A tryptophan on one of the target's helices lay against several binder side chains at once, making it the landmark of this site. The target was a beta-barrel assembly-enhancing protease from Candidatus Thorarchaeota, possibly a single domain of it, and the design was a 68-residue helical minibinder. All structures and outcomes here were model predictions, not experimental findings.

Target sequence: MGGHRNNRTCEQLSETEIEDENILGHFQEAIQRVEVSGEMRSAIGVEYACLRSMMLEPRNATMWNALALVYMMSDCAQEAEEAIERSLDIDTSNAWTWTIWGDLLRQEGRLMESERAYRMATELDPNDIHAMRYLAVLRSERGAHPEAVDLFQTLISFTPNDQDLWDAYATCLRRLTD

Starting binder: MDLRERFEEILEEVRDLLDEDSLAYFYLDHYGEDFFDVVLDIAEEDPDVDVEELIEDFLYMFLYFSRQ

At the start, binder Y27, Y31, D34 and F35, all on helix 2, gathered around that tryptophan, target W96. The binder's helix 3 lay along target S42, A43, V46 and V70.

## Variant 1

Changing Q to R at position 68 gave predicted binding on a par with the starting design. At the binder's tail, Q68 had no steady contact, while arginine formed a salt bridge with target D75 and a hydrogen bond to the M73 backbone. Such exposed pairings may barely repay the water they displace.

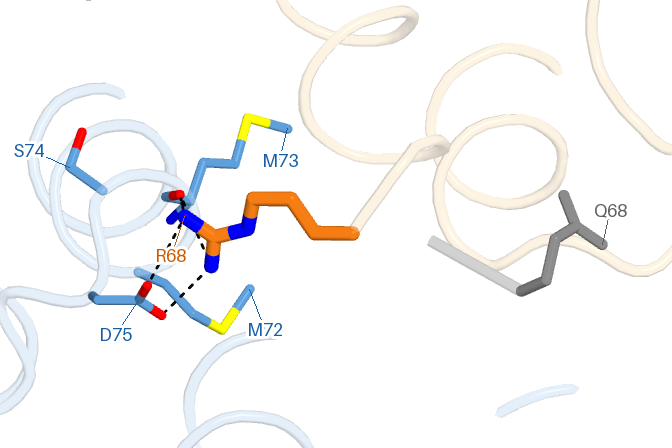
Q to R at position 68 beside target M73 and D75, with the old side chain gray (overlaid on the new pose), the new one orange and target residues blue. Here and below, any dashes link polar atoms that lie close in one sampled model; only those that persist from model to model count as bonds in the text.

## Variant 2

L to P at position 23 was predicted to leave binding about the same. This helix 2 leucine had only grazed target M72, D103, Q107 and H130, and proline made no steady contact, so there was probably little to lose.

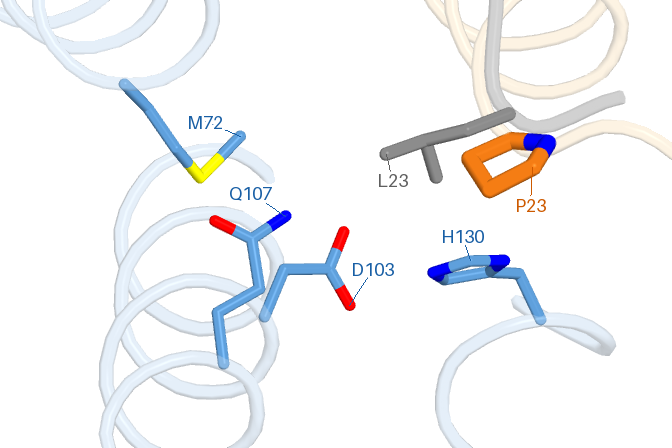
L to P at position 23, with target M72, D103, Q107 and H130.

## Variant 3

The computed effect of Y to E at position 64 was strongly favorable, and this became the best design so far. On helix 3, tyrosine had rested against target G38, E39 and S42. Glutamate hydrogen-bonded to the backbone of target R41, S42 and A43, and to the S42 side chain.

Those residues begin a target helix. A helix's first turn has unpaired backbone NH groups and a partial positive charge, so the carboxylate probably served as a cap.

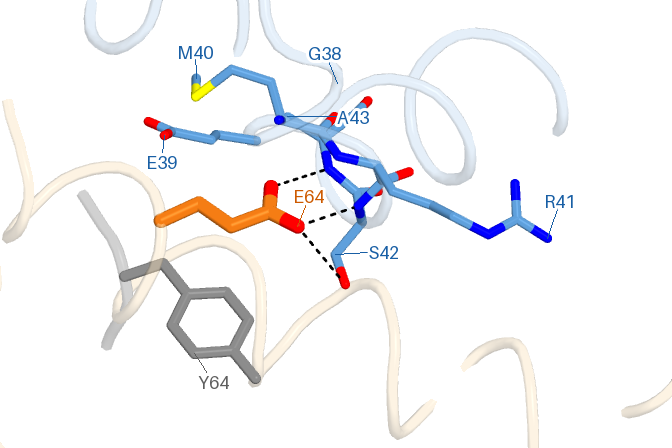
Y to E at position 64, with target G38 through A43.

## Variant 4

On this new background, the predicted affinity for Q to R at position 68 came out even. Glutamine had touched target M40, whereas arginine lay against S74 and formed a salt bridge with D75, apparently an equal trade.

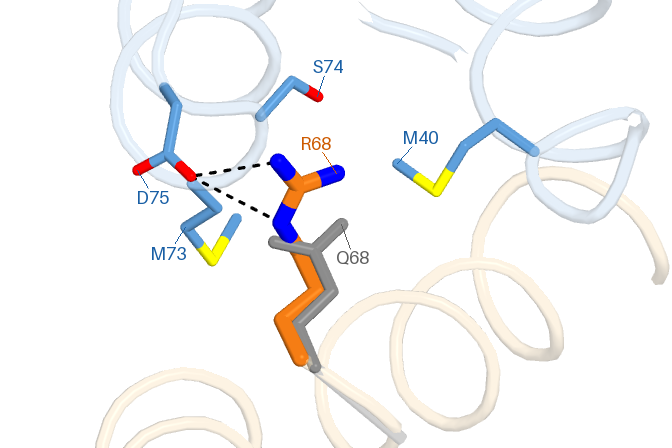
Q to R at position 68, with target M40, S74 and D75.

## Variant 5

V to I at position 39 stabilized the modelled complex and was carried forward. Neither side chain on helix 2 touched the target steadily, so direct contacts did not explain the gain. The extra carbon may have adjusted the binder's own packing: binder F26 and Y27 regained contact with target T99 and W96, respectively, though other contacts were lost.

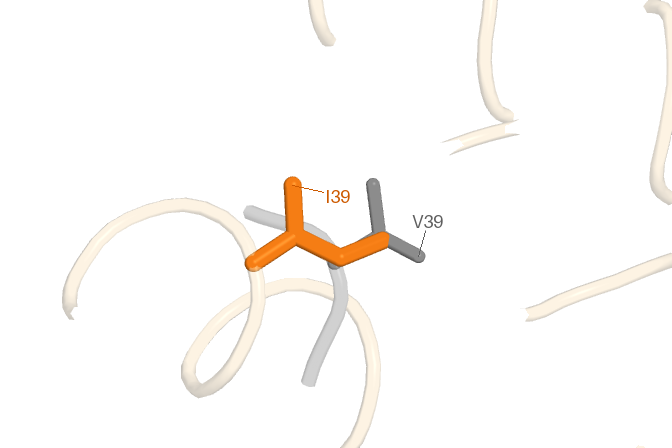
V to I at position 39, with no target residue close enough to draw.

## Variant 6

For D to Q at position 41, predicted binding matched the best design so far. The helix 2 aspartate had hydrogen-bonded to target N60, while the longer, neutral glutamine leaned on M63. That hydrogen bond seemed replaceable.

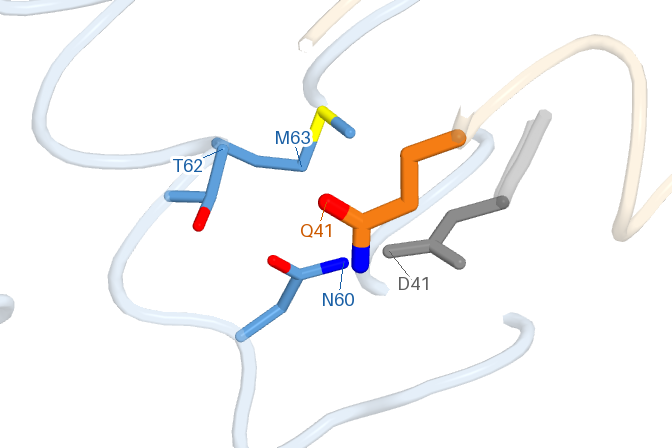
D to Q at position 41, with target N60 and M63.

## Variant 7

Together, R to L at position 15 and Q to R at position 68 were predicted to make a better binder, and both were kept. Position 15, on helix 1, had no steady target contact before or after. R68 retained glutamine's contact with target M40, added S74 and hydrogen-bonded to the M73 backbone.

Arginine alone had made no clear difference on earlier backgrounds, and leucine was never tried alone, so neither could be credited separately.

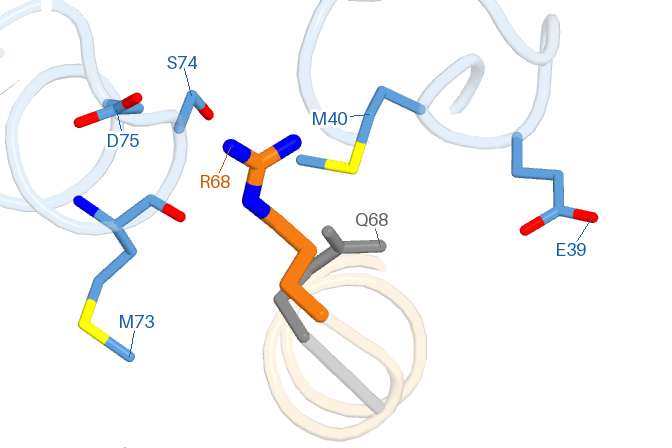
Q to R at position 68, with target M40, M73, S74 and D75.

## Variant 8

D to N at position 57 was neutral for computed binding. Both side chains sat against target S42 from helix 3, suggesting that the negative charge mattered little there.

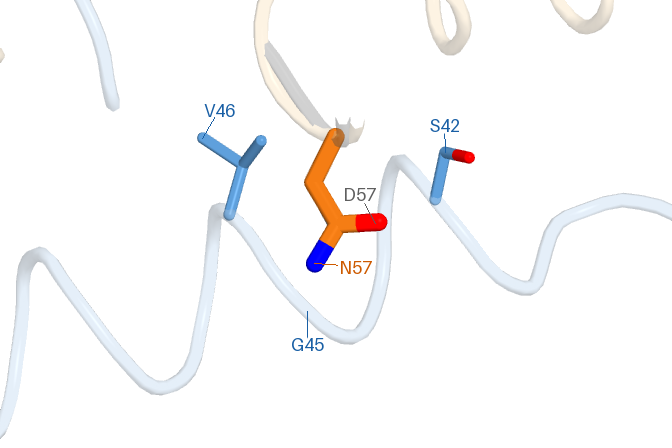
D to N at position 57, with target S42, G45 and V46.

## Variant 9

With F to M at position 65, predicted affinity fell behind the best design so far. From helix 3, phenylalanine had spanned target M40, V70 and M73, but methionine reached only M73. A broad, rigid ring probably covered this hydrophobic patch better than a flexible chain.

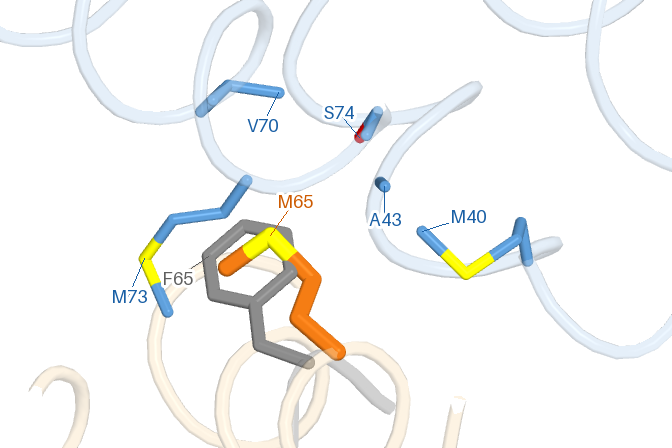
F to M at position 65, with target M40, V70 and M73.

## Variant 10

D to S at position 34 left the modelled complex about as stable. Serine touched target W96 just as aspartate had, so this contact appeared not to need a charge.

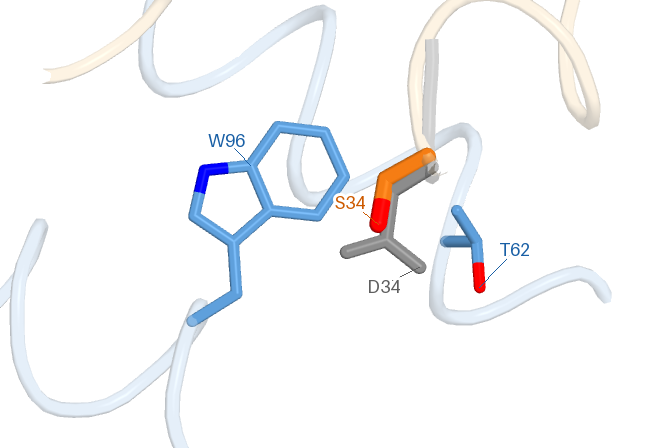
D to S at position 34, with target T62 and W96.

## Variant 11

E to G at position 64 brought a loss in predicted binding. Glycine only brushed target E39, and this position's hydrogen bonds to R41, S42 and A43 vanished, as expected if the cap mattered. Glycine also tends to loosen a helix.

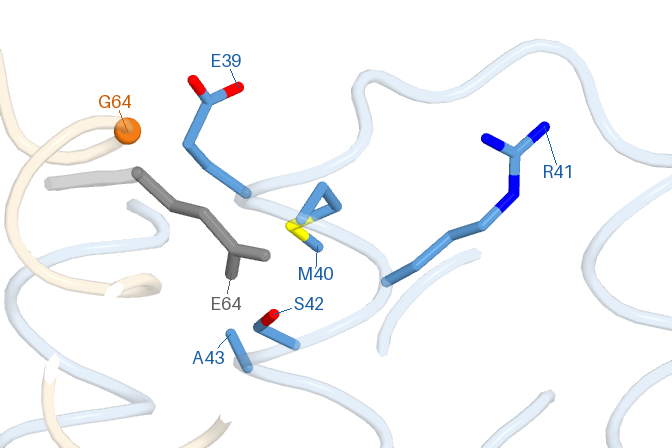
E to G at position 64, with target E39 through A43.

## Variant 12

E to M at position 45 was predicted to bind about as well as the best design so far. Near the end of helix 2, a hydrogen bond to target S53 gave way to packing against L56 and E57, perhaps an even exchange.

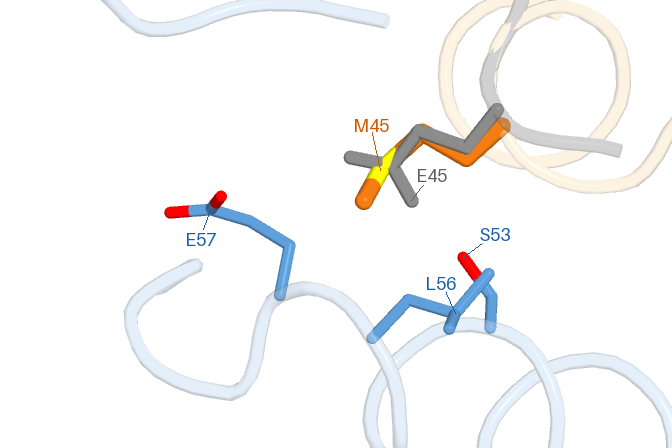
E to M at position 45, with target S53, L56 and E57.

## Variant 13

Combining L to T at position 23 with D to E at position 57 was unfavorable for computed binding. Leucine had contacted target M73, while threonine met H130. The longer glutamate only skimmed target S42, G45 and V46, where aspartate had rested on S42.

Binder Y27 also lost its contact with target M72 and its hydrogen bonds to the T99 and I100 backbone. That may have contributed, but neither substitution was isolated.

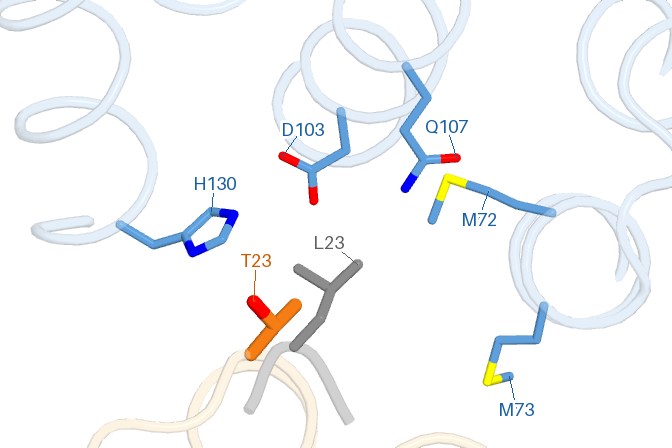
L to T at position 23, with target M72, M73 and H130.

## Variant 14

For E to R at position 64, predicted affinity came out far behind. Arginine touched only target E39 and made none of glutamate's hydrogen bonds. Its bulky, positive side chain donates hydrogen bonds, a poor match for backbone NH groups, which may explain why it fared worse than glycine.

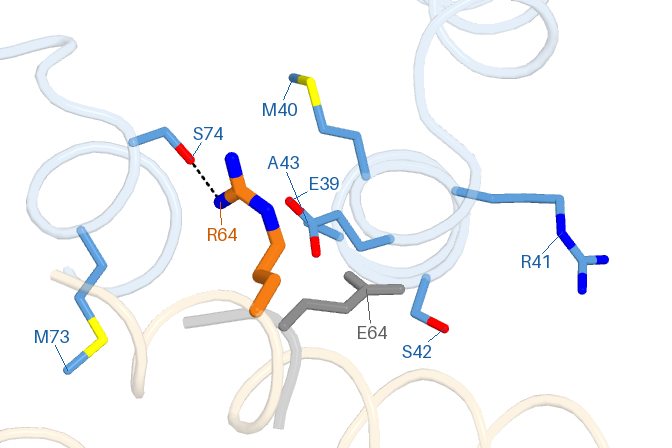
E to R at position 64, with target E39 through A43.

## Variant 15

D to T at position 34 left the complex's computed stability roughly unchanged. Like aspartate and serine, threonine lay against target W96, suggesting room for various small polar residues.

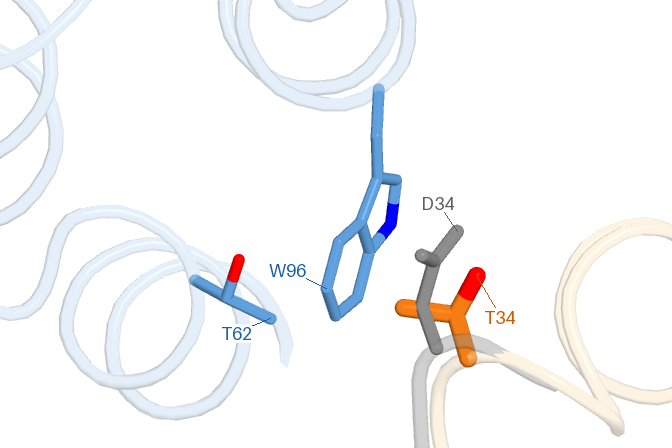
D to T at position 34, with target T62 and W96.

## Variant 16

E to R at position 45 gave predicted binding level with the best design so far. A salt bridge with target E57 replaced the hydrogen bond to S53. With acidic, hydrophobic and basic residues performing alike, this position seemed permissive.

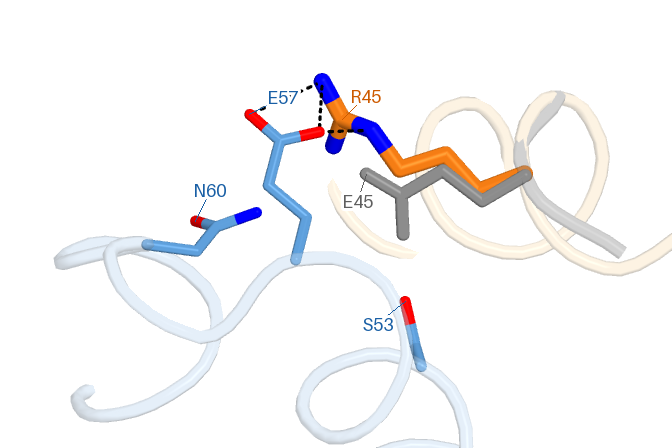
E to R at position 45, with target S53 and E57.

## Variant 17

F to I at position 58 was expected to bind about equally well. Isoleucine kept the helix 3 contact with target V46, so an aromatic ring seemed unnecessary.

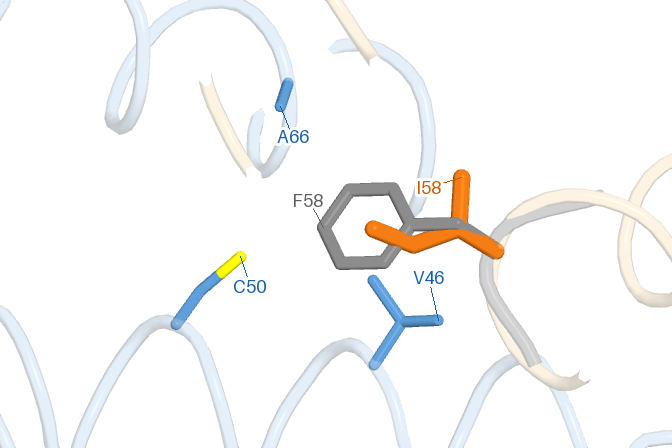
F to I at position 58, with target V46, C50 and A66.

## Variant 18

The predicted effect of F to L at position 58 was neutral. Leucine made only glancing contact with target V46, suggesting that phenylalanine's closer fit had added little.

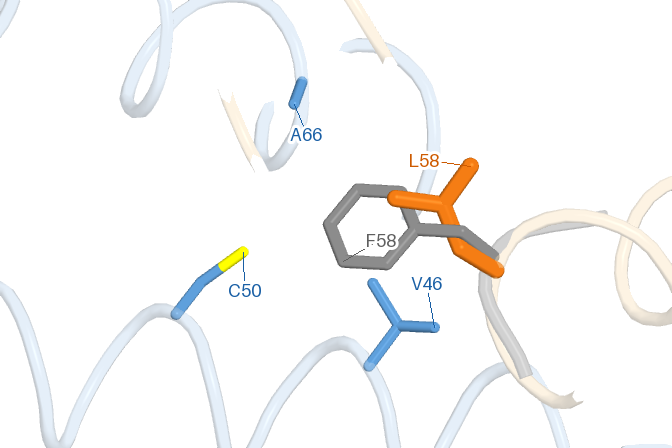
F to L at position 58, with target V46, C50 and A66.

## The resulting design

The overall best was variant 7, predicted to bind far better than the start, with a confidently modelled interface. It carried R to L at position 15, V to I at position 39, Y to E at position 64 and Q to R at position 68.

Final binder: MDLRERFEEILEEVLDLLDEDSLAYFYLDHYGEDFFDVILDIAEEDPDVDVEELIEDFLYMFLEFSRR

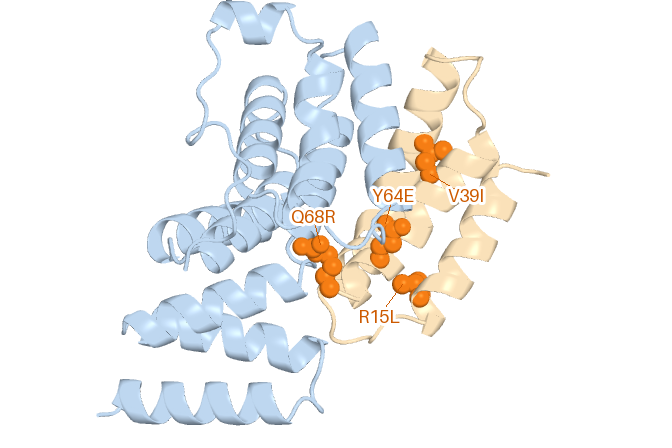
The final complex, with the target pale blue, the binder pale orange and side chains that differ from the start as orange spheres.

## What this target wants

Above all, the predictions favored glutamate at binder position 64, accepting hydrogen bonds from the start of the target helix at R41 to A43. They also favored phenylalanine at position 65, covering target M40, V70 and M73. Isoleucine at position 39 helped without steady target contact, as did L15 and R68 taken as a pair.

The rest of the modelled interface relied on residues that were never varied. Binder Y31 and F35 met target W96, F26 and Y27 met the region around T99, and hydrophobic V38, I42, M61 and F62 covered the neighboring helices. Binder D46 paired with target R52.

Position 34 accepted small polar residues, 41 and 57 neutral amides, 45 varied chemistry and 58 other large hydrophobic residues. New salt bridges at the edges brought no predicted gain alone. The predictions argued against tyrosine, glycine and especially arginine at position 64, methionine at position 65, and the combination of T23 with E57.